# Nanobody substitutions at a helical face of a prophage protein

A binder at this site must cover nonpolar side chains while accommodating charges of both signs. The target, a prophage protein from Bizionia paragorgiae, presents a helix on which alanine, valine and isoleucine lie among charged and aromatic residues, with further charges on nearby strands.

Target sequence: MSNLNRKQALVPKMYCRFFGHQYQVSKQVTEFVYEYKCCKCKKEVTTNSKGGLTELTTQSREINAVLEHIHYRRQLKIKGAPIAE

Starting nanobody (VHH): QVQLQESGGGLVQSGGSLRLSCAASRNISSFSLMGWYRQAPGNQRELVASIYSNGGTNYVDSVKGRFTISRDIAENTVYLQMNSLNPEDTAVYYCKGVDFYYGRINHYWGKGTQVTVSS

Predicted structure:
Amino acid sequence: MSNLNRKQALVPKMYCRFFGHQYQVSKQVTEFVYEYKCCKCKKEVTTNSKGGLTELTTQSREINAVLEHIHYRRQLKIKGAPIAE
Amino acid sequence: QVQLQESGGGLVQSGGSLRLSCAASRNISSFSLMGWYRQAPGNQRELVASIYSNGGTNYVDSVKGRFTISRDIAENTVYLQMNSLNPEDTAVYYCKGVDFYYGRINHYWGKGTQVTVSS
Repeated sequence: MSNLNRKQALVPKMYCRFFGHQYQVSKQVTEFVYEYKCCKCKKEVTTNSKGGLTELTTQSREINAVLEHIHYRRQLKIKGAPIAE
Repeated sequence: QVQLQESGGGLVQSGGSLRLSCAASRNISSFSLMGWYRQAPGNQRELVASIYSNGGTNYVDSVKGRFTISRDIAENTVYLQMNSLNPEDTAVYYCKGVDFYYGRINHYWGKGTQVTVSS
């Protein structure tokens, strides 16, 4: 049973090459910016400035961390909550 | 003038543990991201672990389950607990901070602390 539907010894990168990536949200950075991880090959991507996806690099993680921090503080002000000391 | 000062490095036998500290001259909650990087001789500086302003963490695969990044906001200090050390962990470890001021993302580095793991 398992031998008919199992693609014997496929590496995750080859699987994604044939079948496409299956991205799941790993983090919501802002209302519009997300980080994703492929559940097969573990490739990580993030929302780019054009609304598409681009590779999640160390540099883009830093940018996203800044966006997340700014977004969090703005959400506190919009909802009337005090800024955390 | 942000200052980051690492401490806790040294010589340790394989399988041992060390705890690195990074003392900041500014409230560490003001950084969007803080983290630890390392550089072995002849290699580029590479990320080890990060801690976000909300306390979330990220680790490179080679240290997951062995290293823990944490912080003490009251002491303005970020830590790296390093367990199950092996010779491949030998490097100069640097503390880094990232913030957003004057319309720019700013990067701050410590001077580094040497970690040497003997076999």

All structures and effects described here come from computation, not from experiment. Numbering is sequential along each chain and follows no antibody scheme. Each round alters the reference, meaning the best design so far, and is compared with it.

## CDR1 and accompanying positions along the helix

Round 1 makes the CDR1 substitution L33Y, which is predicted to boost binding. Like leucine, the tyrosine rests against target Glu62 and Ala65, and binder Lys96 now also presses against Glu62, its salt-bridge partner. The larger ring may fill this region more fully. L33Y is carried forward.

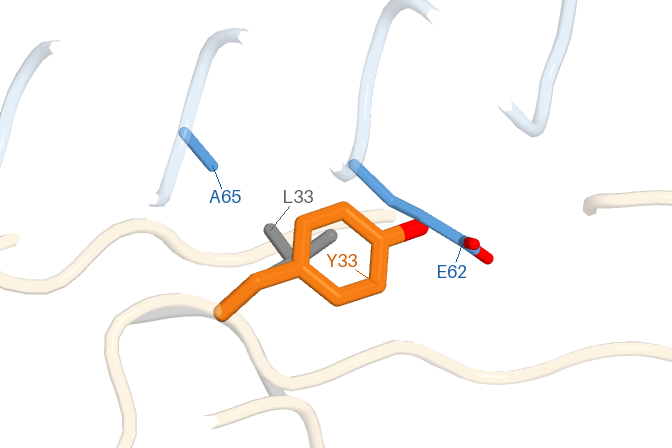
L33Y beside target Glu62 and Ala65, with the old side chain gray, the new one orange and target residues blue. Dashes in these pictures mark polar contacts in a single prediction; the description keeps to bonds found in a majority of the models.

Round 2 combines S32F+N58L, in CDR1 and CDR2, and scores far below the reference. Binder Ser32 normally sits against target Val66 and hydrogen-bonds to His69, while binder Asn58 only grazes target Arg61. The variant cannot be placed reliably, so loss of the serine hydroxyl is only a possible cause.

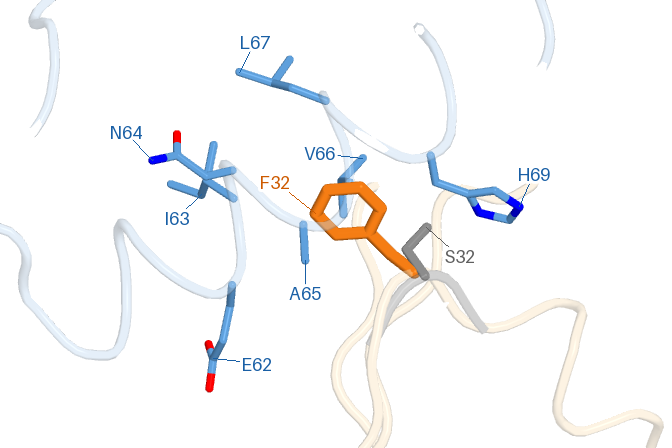
S32F overlaid on the reference pose, near target Ala65, Val66 and His69.

For S29N+S32T in round 3, both in CDR1, the predicted effect is strongly negative. Binder Ser29 has only marginal contact with target His69. Threonine preserves the hydroxyl at position 32 but adds a methyl group that might crowd the helix, although no dependable pose is available to confirm this.

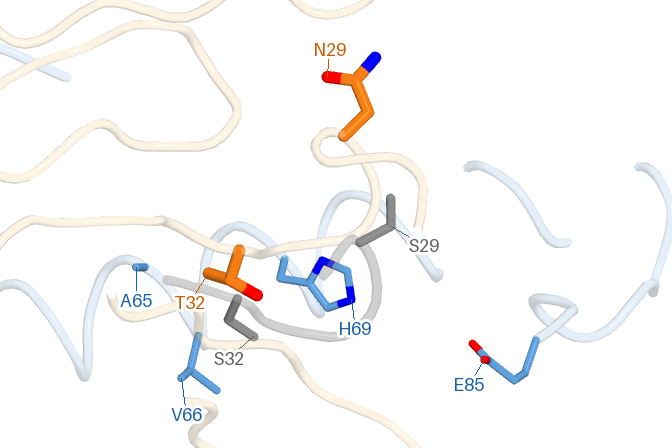
S29N+S32T with target Ala65, Val66, His69 and Glu85.

Round 4 introduces S50Q+N58D in CDR2 and gives a much poorer predicted binder. Both original residues lie at the fringe of target Arg61. An aspartate could in principle pair with that arginine, but no convincing complex emerges, and the slight original contacts do not explain the loss.

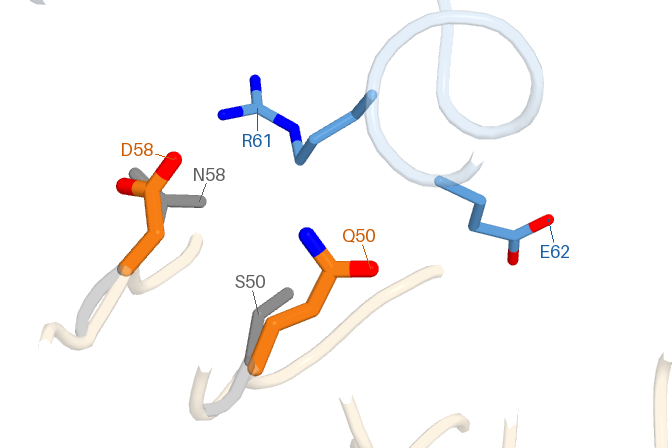
S50Q+N58D overlaid on the reference pose, beside target Arg61 and Glu62.

In round 5, S32L+N58D+I105M spans all three CDRs and is predicted to diminish binding sharply. Leucine cannot reproduce the serine's hydrogen bond to target His69, and methionine replaces an isoleucine lying against target Ile63 and Val66. The variant's placement is uncertain, and the three effects cannot be separated.

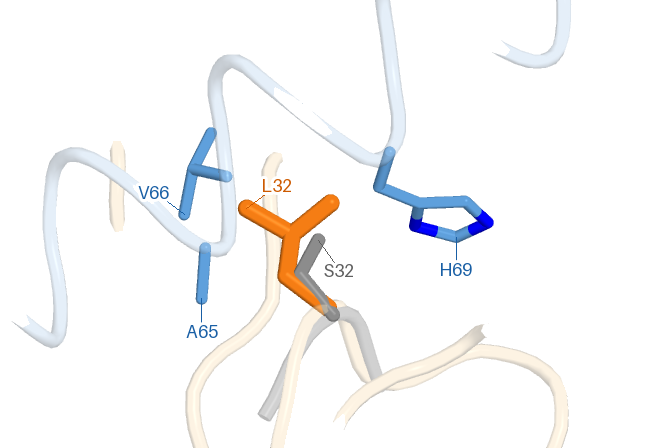
S32L overlaid on the reference pose, with target Ala65, Val66 and His69.

## CDR2 and the charged edge of the site

Round 6 pairs Y52R+V98I, in CDR2 and CDR3, and scores above the reference. Binder Arg52 keeps the tyrosine's contact with target Ala65, adds a salt bridge to Glu68 and lies against Lys27 despite their like charges. Binder Ile98 touches target Glu62 as valine does. Elsewhere, binder Asn58 gains a hydrogen bond to target Arg61, while binder Lys96 loses its close packing on Glu62. The new polar contacts may account for the gain, but neither substitution is tested alone. Both are retained.

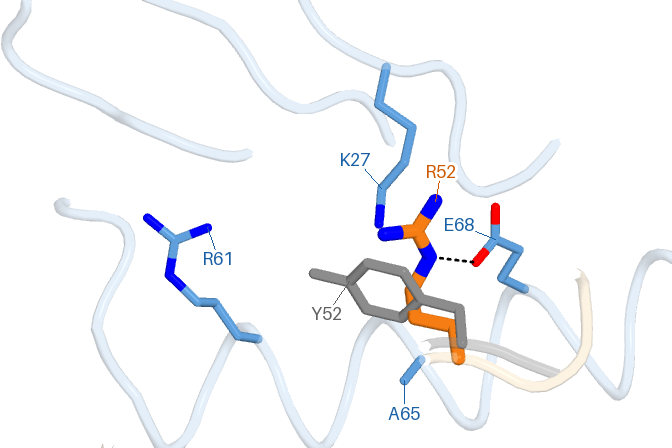
Y52R among target Lys27, Arg61, Ala65 and Glu68.

With S53N+N54K+G56S, all in CDR2, round 7 yields a better predicted binder. Binder Asn53 adds a hydrogen bond to the existing contact with target His69. Lysine at position 54 trades a hydrogen bond with target Glu68 for contact with Tyr72, and serine at position 56 hydrogen-bonds to target Lys27, where glycine has no steady partner. Binder Arg52 also gains a salt bridge to target Glu35. This wider polar network plausibly helps, and all three substitutions enter the reference.

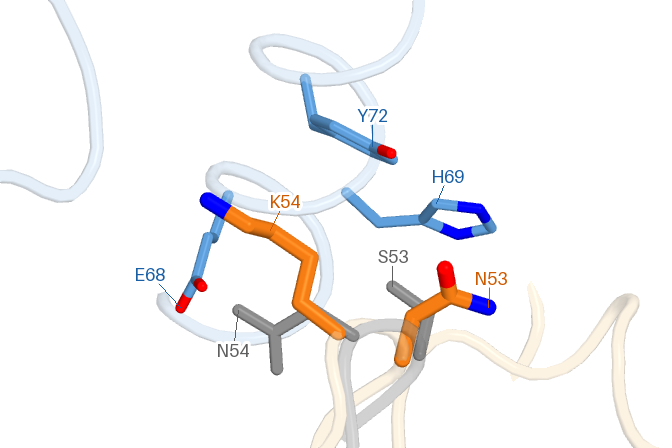
S53N+N54K beside target Glu68, His69 and Tyr72.

Round 8 tests R52H+I105H, which scores far below the new reference. Histidine, shorter than arginine and mostly neutral, is unlikely to sustain the salt bridges to target Glu35 and Glu68. At position 105 it brings polarity toward target Val66. Both explanations are tentative because the binding mode is unresolved.

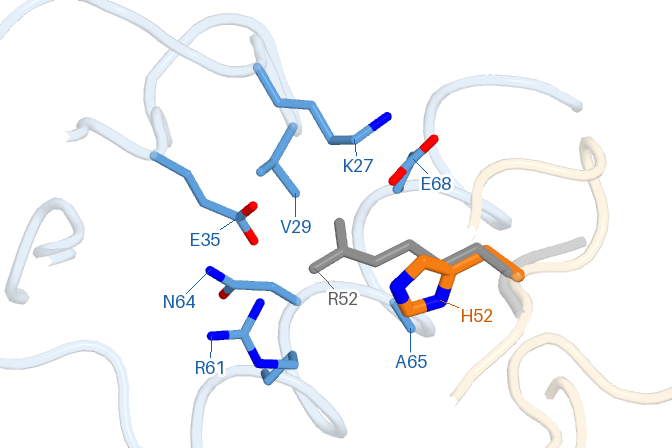
R52H overlaid on the reference pose, near target Lys27, Glu35, Ala65 and Glu68.

The predicted effect of S32Y+R52A+N58W in round 9 is negative. Binder Tyr32 reaches target Ile70 in addition to Val66 and His69, but lacks the hydrogen bond to His69. Alanine at position 52 has no steady contact, tryptophan at 58 leans on target Arg61 without hydrogen bonding, and binder Ser56 releases target Lys27. Added aromatic surface apparently fails to offset the lost polar interactions.

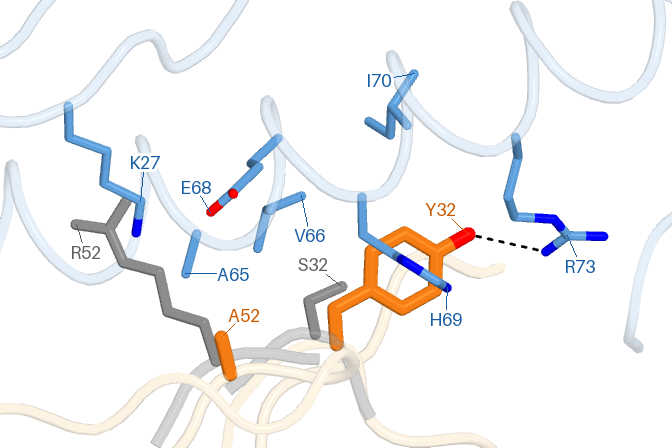
S32Y+R52A with target Lys27, Val66, Glu68, His69 and Ile70.

In round 10, S50N+R52V scores about level with the reference and is not adopted. Binder Asn50 has no steady partner, and Val52 touches only target Ala65. The salt bridges at position 52 therefore seem dispensable in this combination, although the contacts do not show what compensates for them.

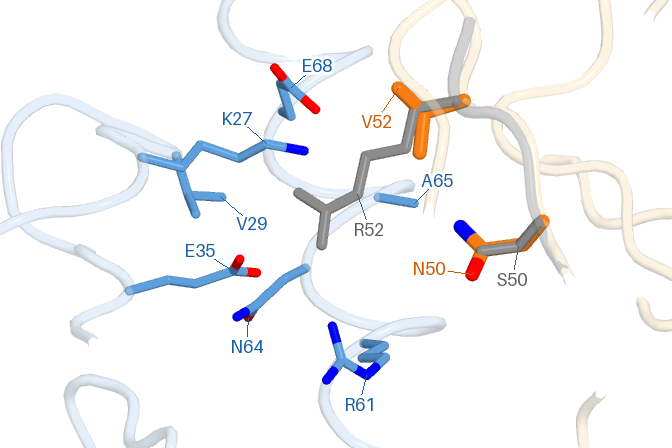
S50N+R52V near target Glu35, Arg61, Ala65 and Glu68.

## The helix face and the surrounding loops

Round 11 makes Y33T alone in CDR1 and produces a poorer predicted binder. Threonine keeps contact with target Ala65 but no longer reaches Glu62. Binder Arg52 shifts from target Lys27 toward Asn64 and the Arg61 backbone, and binder Lys54 meets target Glu68. Together with round 1, this suggests that position 33 benefits from a side chain large enough to span Glu62 and Ala65.

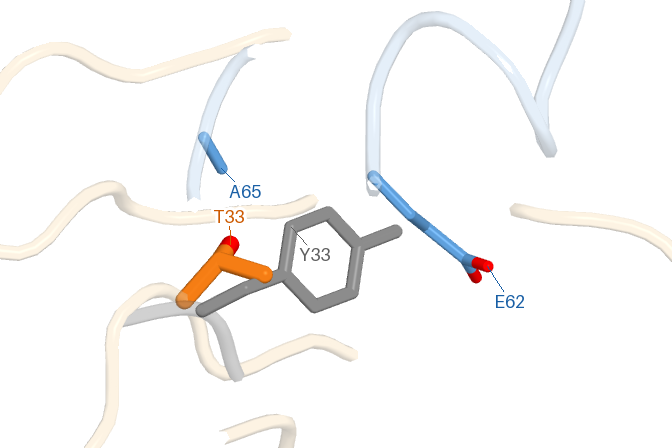
Y33T beside target Glu62 and Ala65.

Round 12 applies N53L+N58Q+I105F across CDR2 and CDR3, with a strongly negative predicted effect. Leucine touches target His69 and Tyr72 but loses the hydrogen bond to His69. Glutamine hydrogen-bonds to target Glu35 as well as Arg61, and phenylalanine covers target Ile63 as well as Val66. Contacts are mostly preserved or extended, so they do not explain so large a decline.

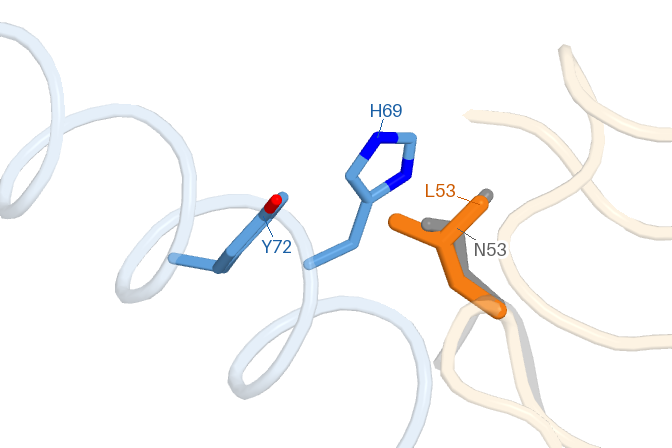
N53L beside target His69 and Tyr72.

S32H+K54V+K96Y, with one substitution in each CDR, scores far below the reference in round 13. No trustworthy pose results. Tyrosine cannot replace the salt bridge from binder Lys96 to target Glu62, and the other substitutions may disturb contacts with target His69 and Tyr72. Any of these could contribute.

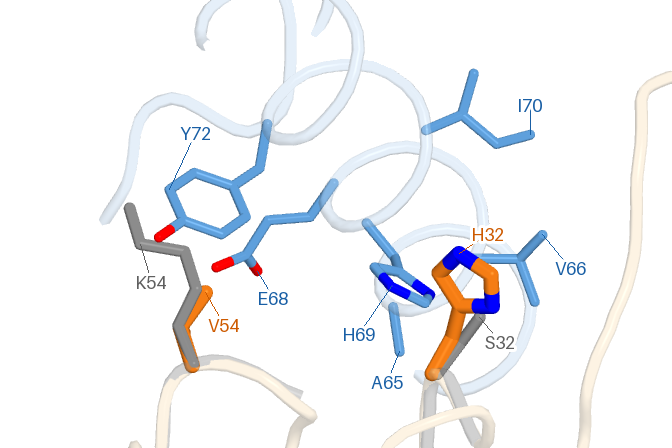
S32H+K54V overlaid on the reference pose, with target Val66, Glu68, His69 and Tyr72.

In round 14, R52K in CDR2 is predicted to diminish binding. Lysine still touches target Ala65 and pairs with Glu68, but it loses Glu35 while remaining near the like-charged Lys27. The hydrogen bonds from binder Ser56 and Asn58 to target Lys27 and Arg61 also disappear. Since valine is tolerated in round 10, disruption of these neighbors may matter more than the missing salt bridge.

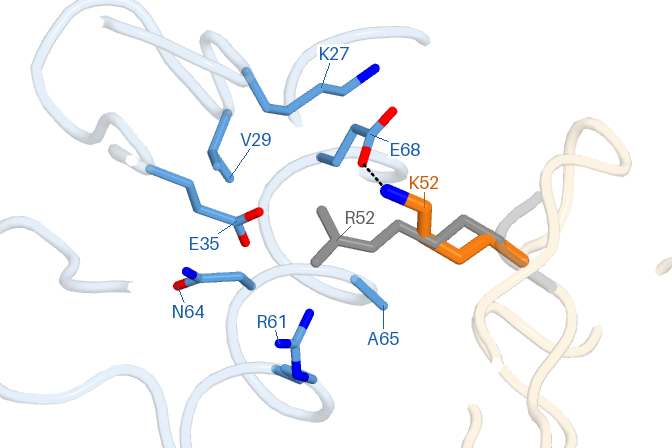
R52K among target Lys27, Glu35, Arg61 and Glu68.

Round 15 tests K54S in the same loop, and the predicted effect is roughly neutral. Serine exchanges contact with target Tyr72 for a hydrogen bond to Glu68, while binder Asn53 and Ser56 lose their hydrogen bonds to target His69 and Lys27. These changes may roughly balance, and the reference keeps Lys54.

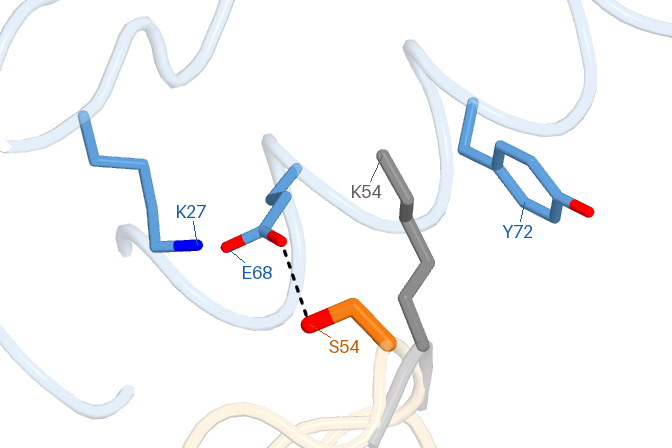
K54S with target Lys27, Glu68 and Tyr72.

Round 16 brings together S32M+Y33S+F100Y, in CDR1 and CDR3, and gives a far poorer predicted binder. It removes the hydroxyl that bonds to target His69, shortens the side chain covering Glu62 and Ala65, and adds a hydroxyl to the ring facing nonpolar Val66 and Ile70. Each change is a plausible liability, but the complex is too uncertain to distinguish among them.

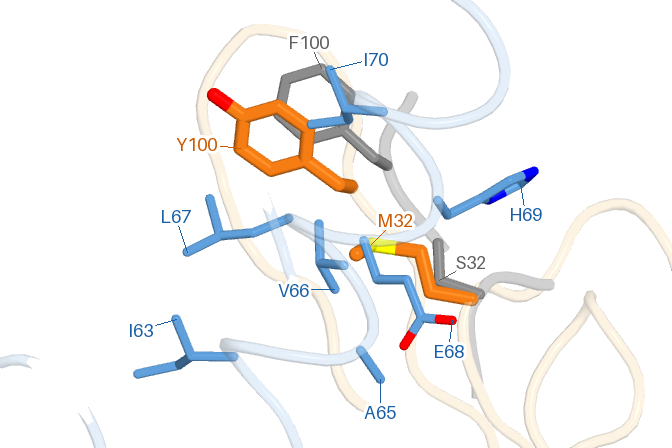
S32M+F100Y overlaid on the reference pose, near target Val66, His69 and Ile70.

In round 17, N53M+I98F, in CDR2 and CDR3, is predicted to diminish binding greatly. Methionine lacks the amide that bonds to target His69, and phenylalanine may be too bulky beside target Glu62. Without a credible pose, both remain inferences.

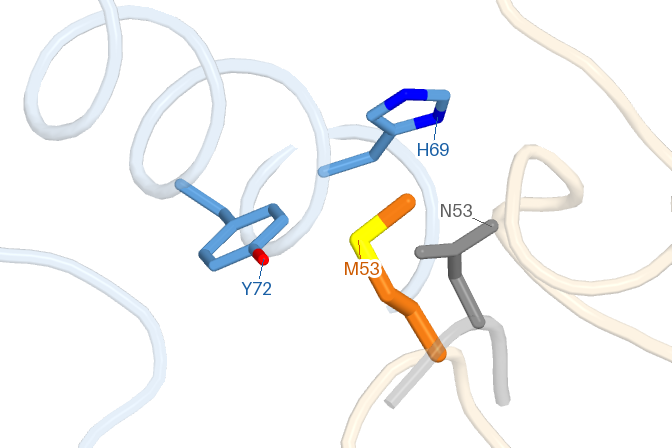
N53M beside target His69 and Tyr72.

## The whole interface

The best design is the reference established in round 7, carrying L33Y+Y52R+S53N+N54K+G56S+V98I. It scores far above the starting nanobody, and its interface is predicted with moderate confidence.

Final sequence: QVQLQESGGGLVQSGGSLRLSCAASRNISSFSYMGWYRQAPGNQRELVASIRNKGSTNYVDSVKGRFTISRDIAENTVYLQMNSLNPEDTAVYYCKGIDFYYGRINHYWGKGTQVTVSS

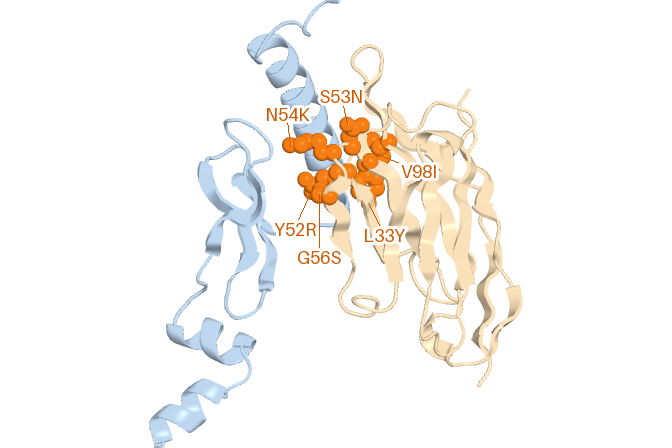
The final complex, with the target pale blue, the binder pale orange and side chains that differ from the start shown as orange spheres.

Along the helix, the predictions favor a small hydrogen-bonding serine at binder position 32, against target Val66 and His69, and a large side chain such as tyrosine at 33, over target Glu62 and Ala65. The best design also keeps nonpolar Phe100 and Ile105 on the target's Val66 and Ile70 patch. It surrounds target Glu62 with a hydrogen bond from framework Tyr37, a salt bridge from Lys96 and aliphatic contact from Ile98. Of these positions, only 33 is tested in isolation.

At the charged edge, the predictions favor a polar CDR2. Binder Arg52 reaches target Glu35 and Glu68, while binder Asn53, Ser56 and Asn58 hydrogen-bond to target His69, Lys27 and Arg61, respectively. Position 54 accepts lysine or serine, and position 52 tolerates valine when accompanied by S50N.

The most direct predicted cautions are against threonine at 33 and lysine at 52. Every variant that replaces binder Ser32, Asn58 or Ile105, or makes position 53 hydrophobic, also scores below its reference. Those changes are best avoided too, although each is seen only in combination with others.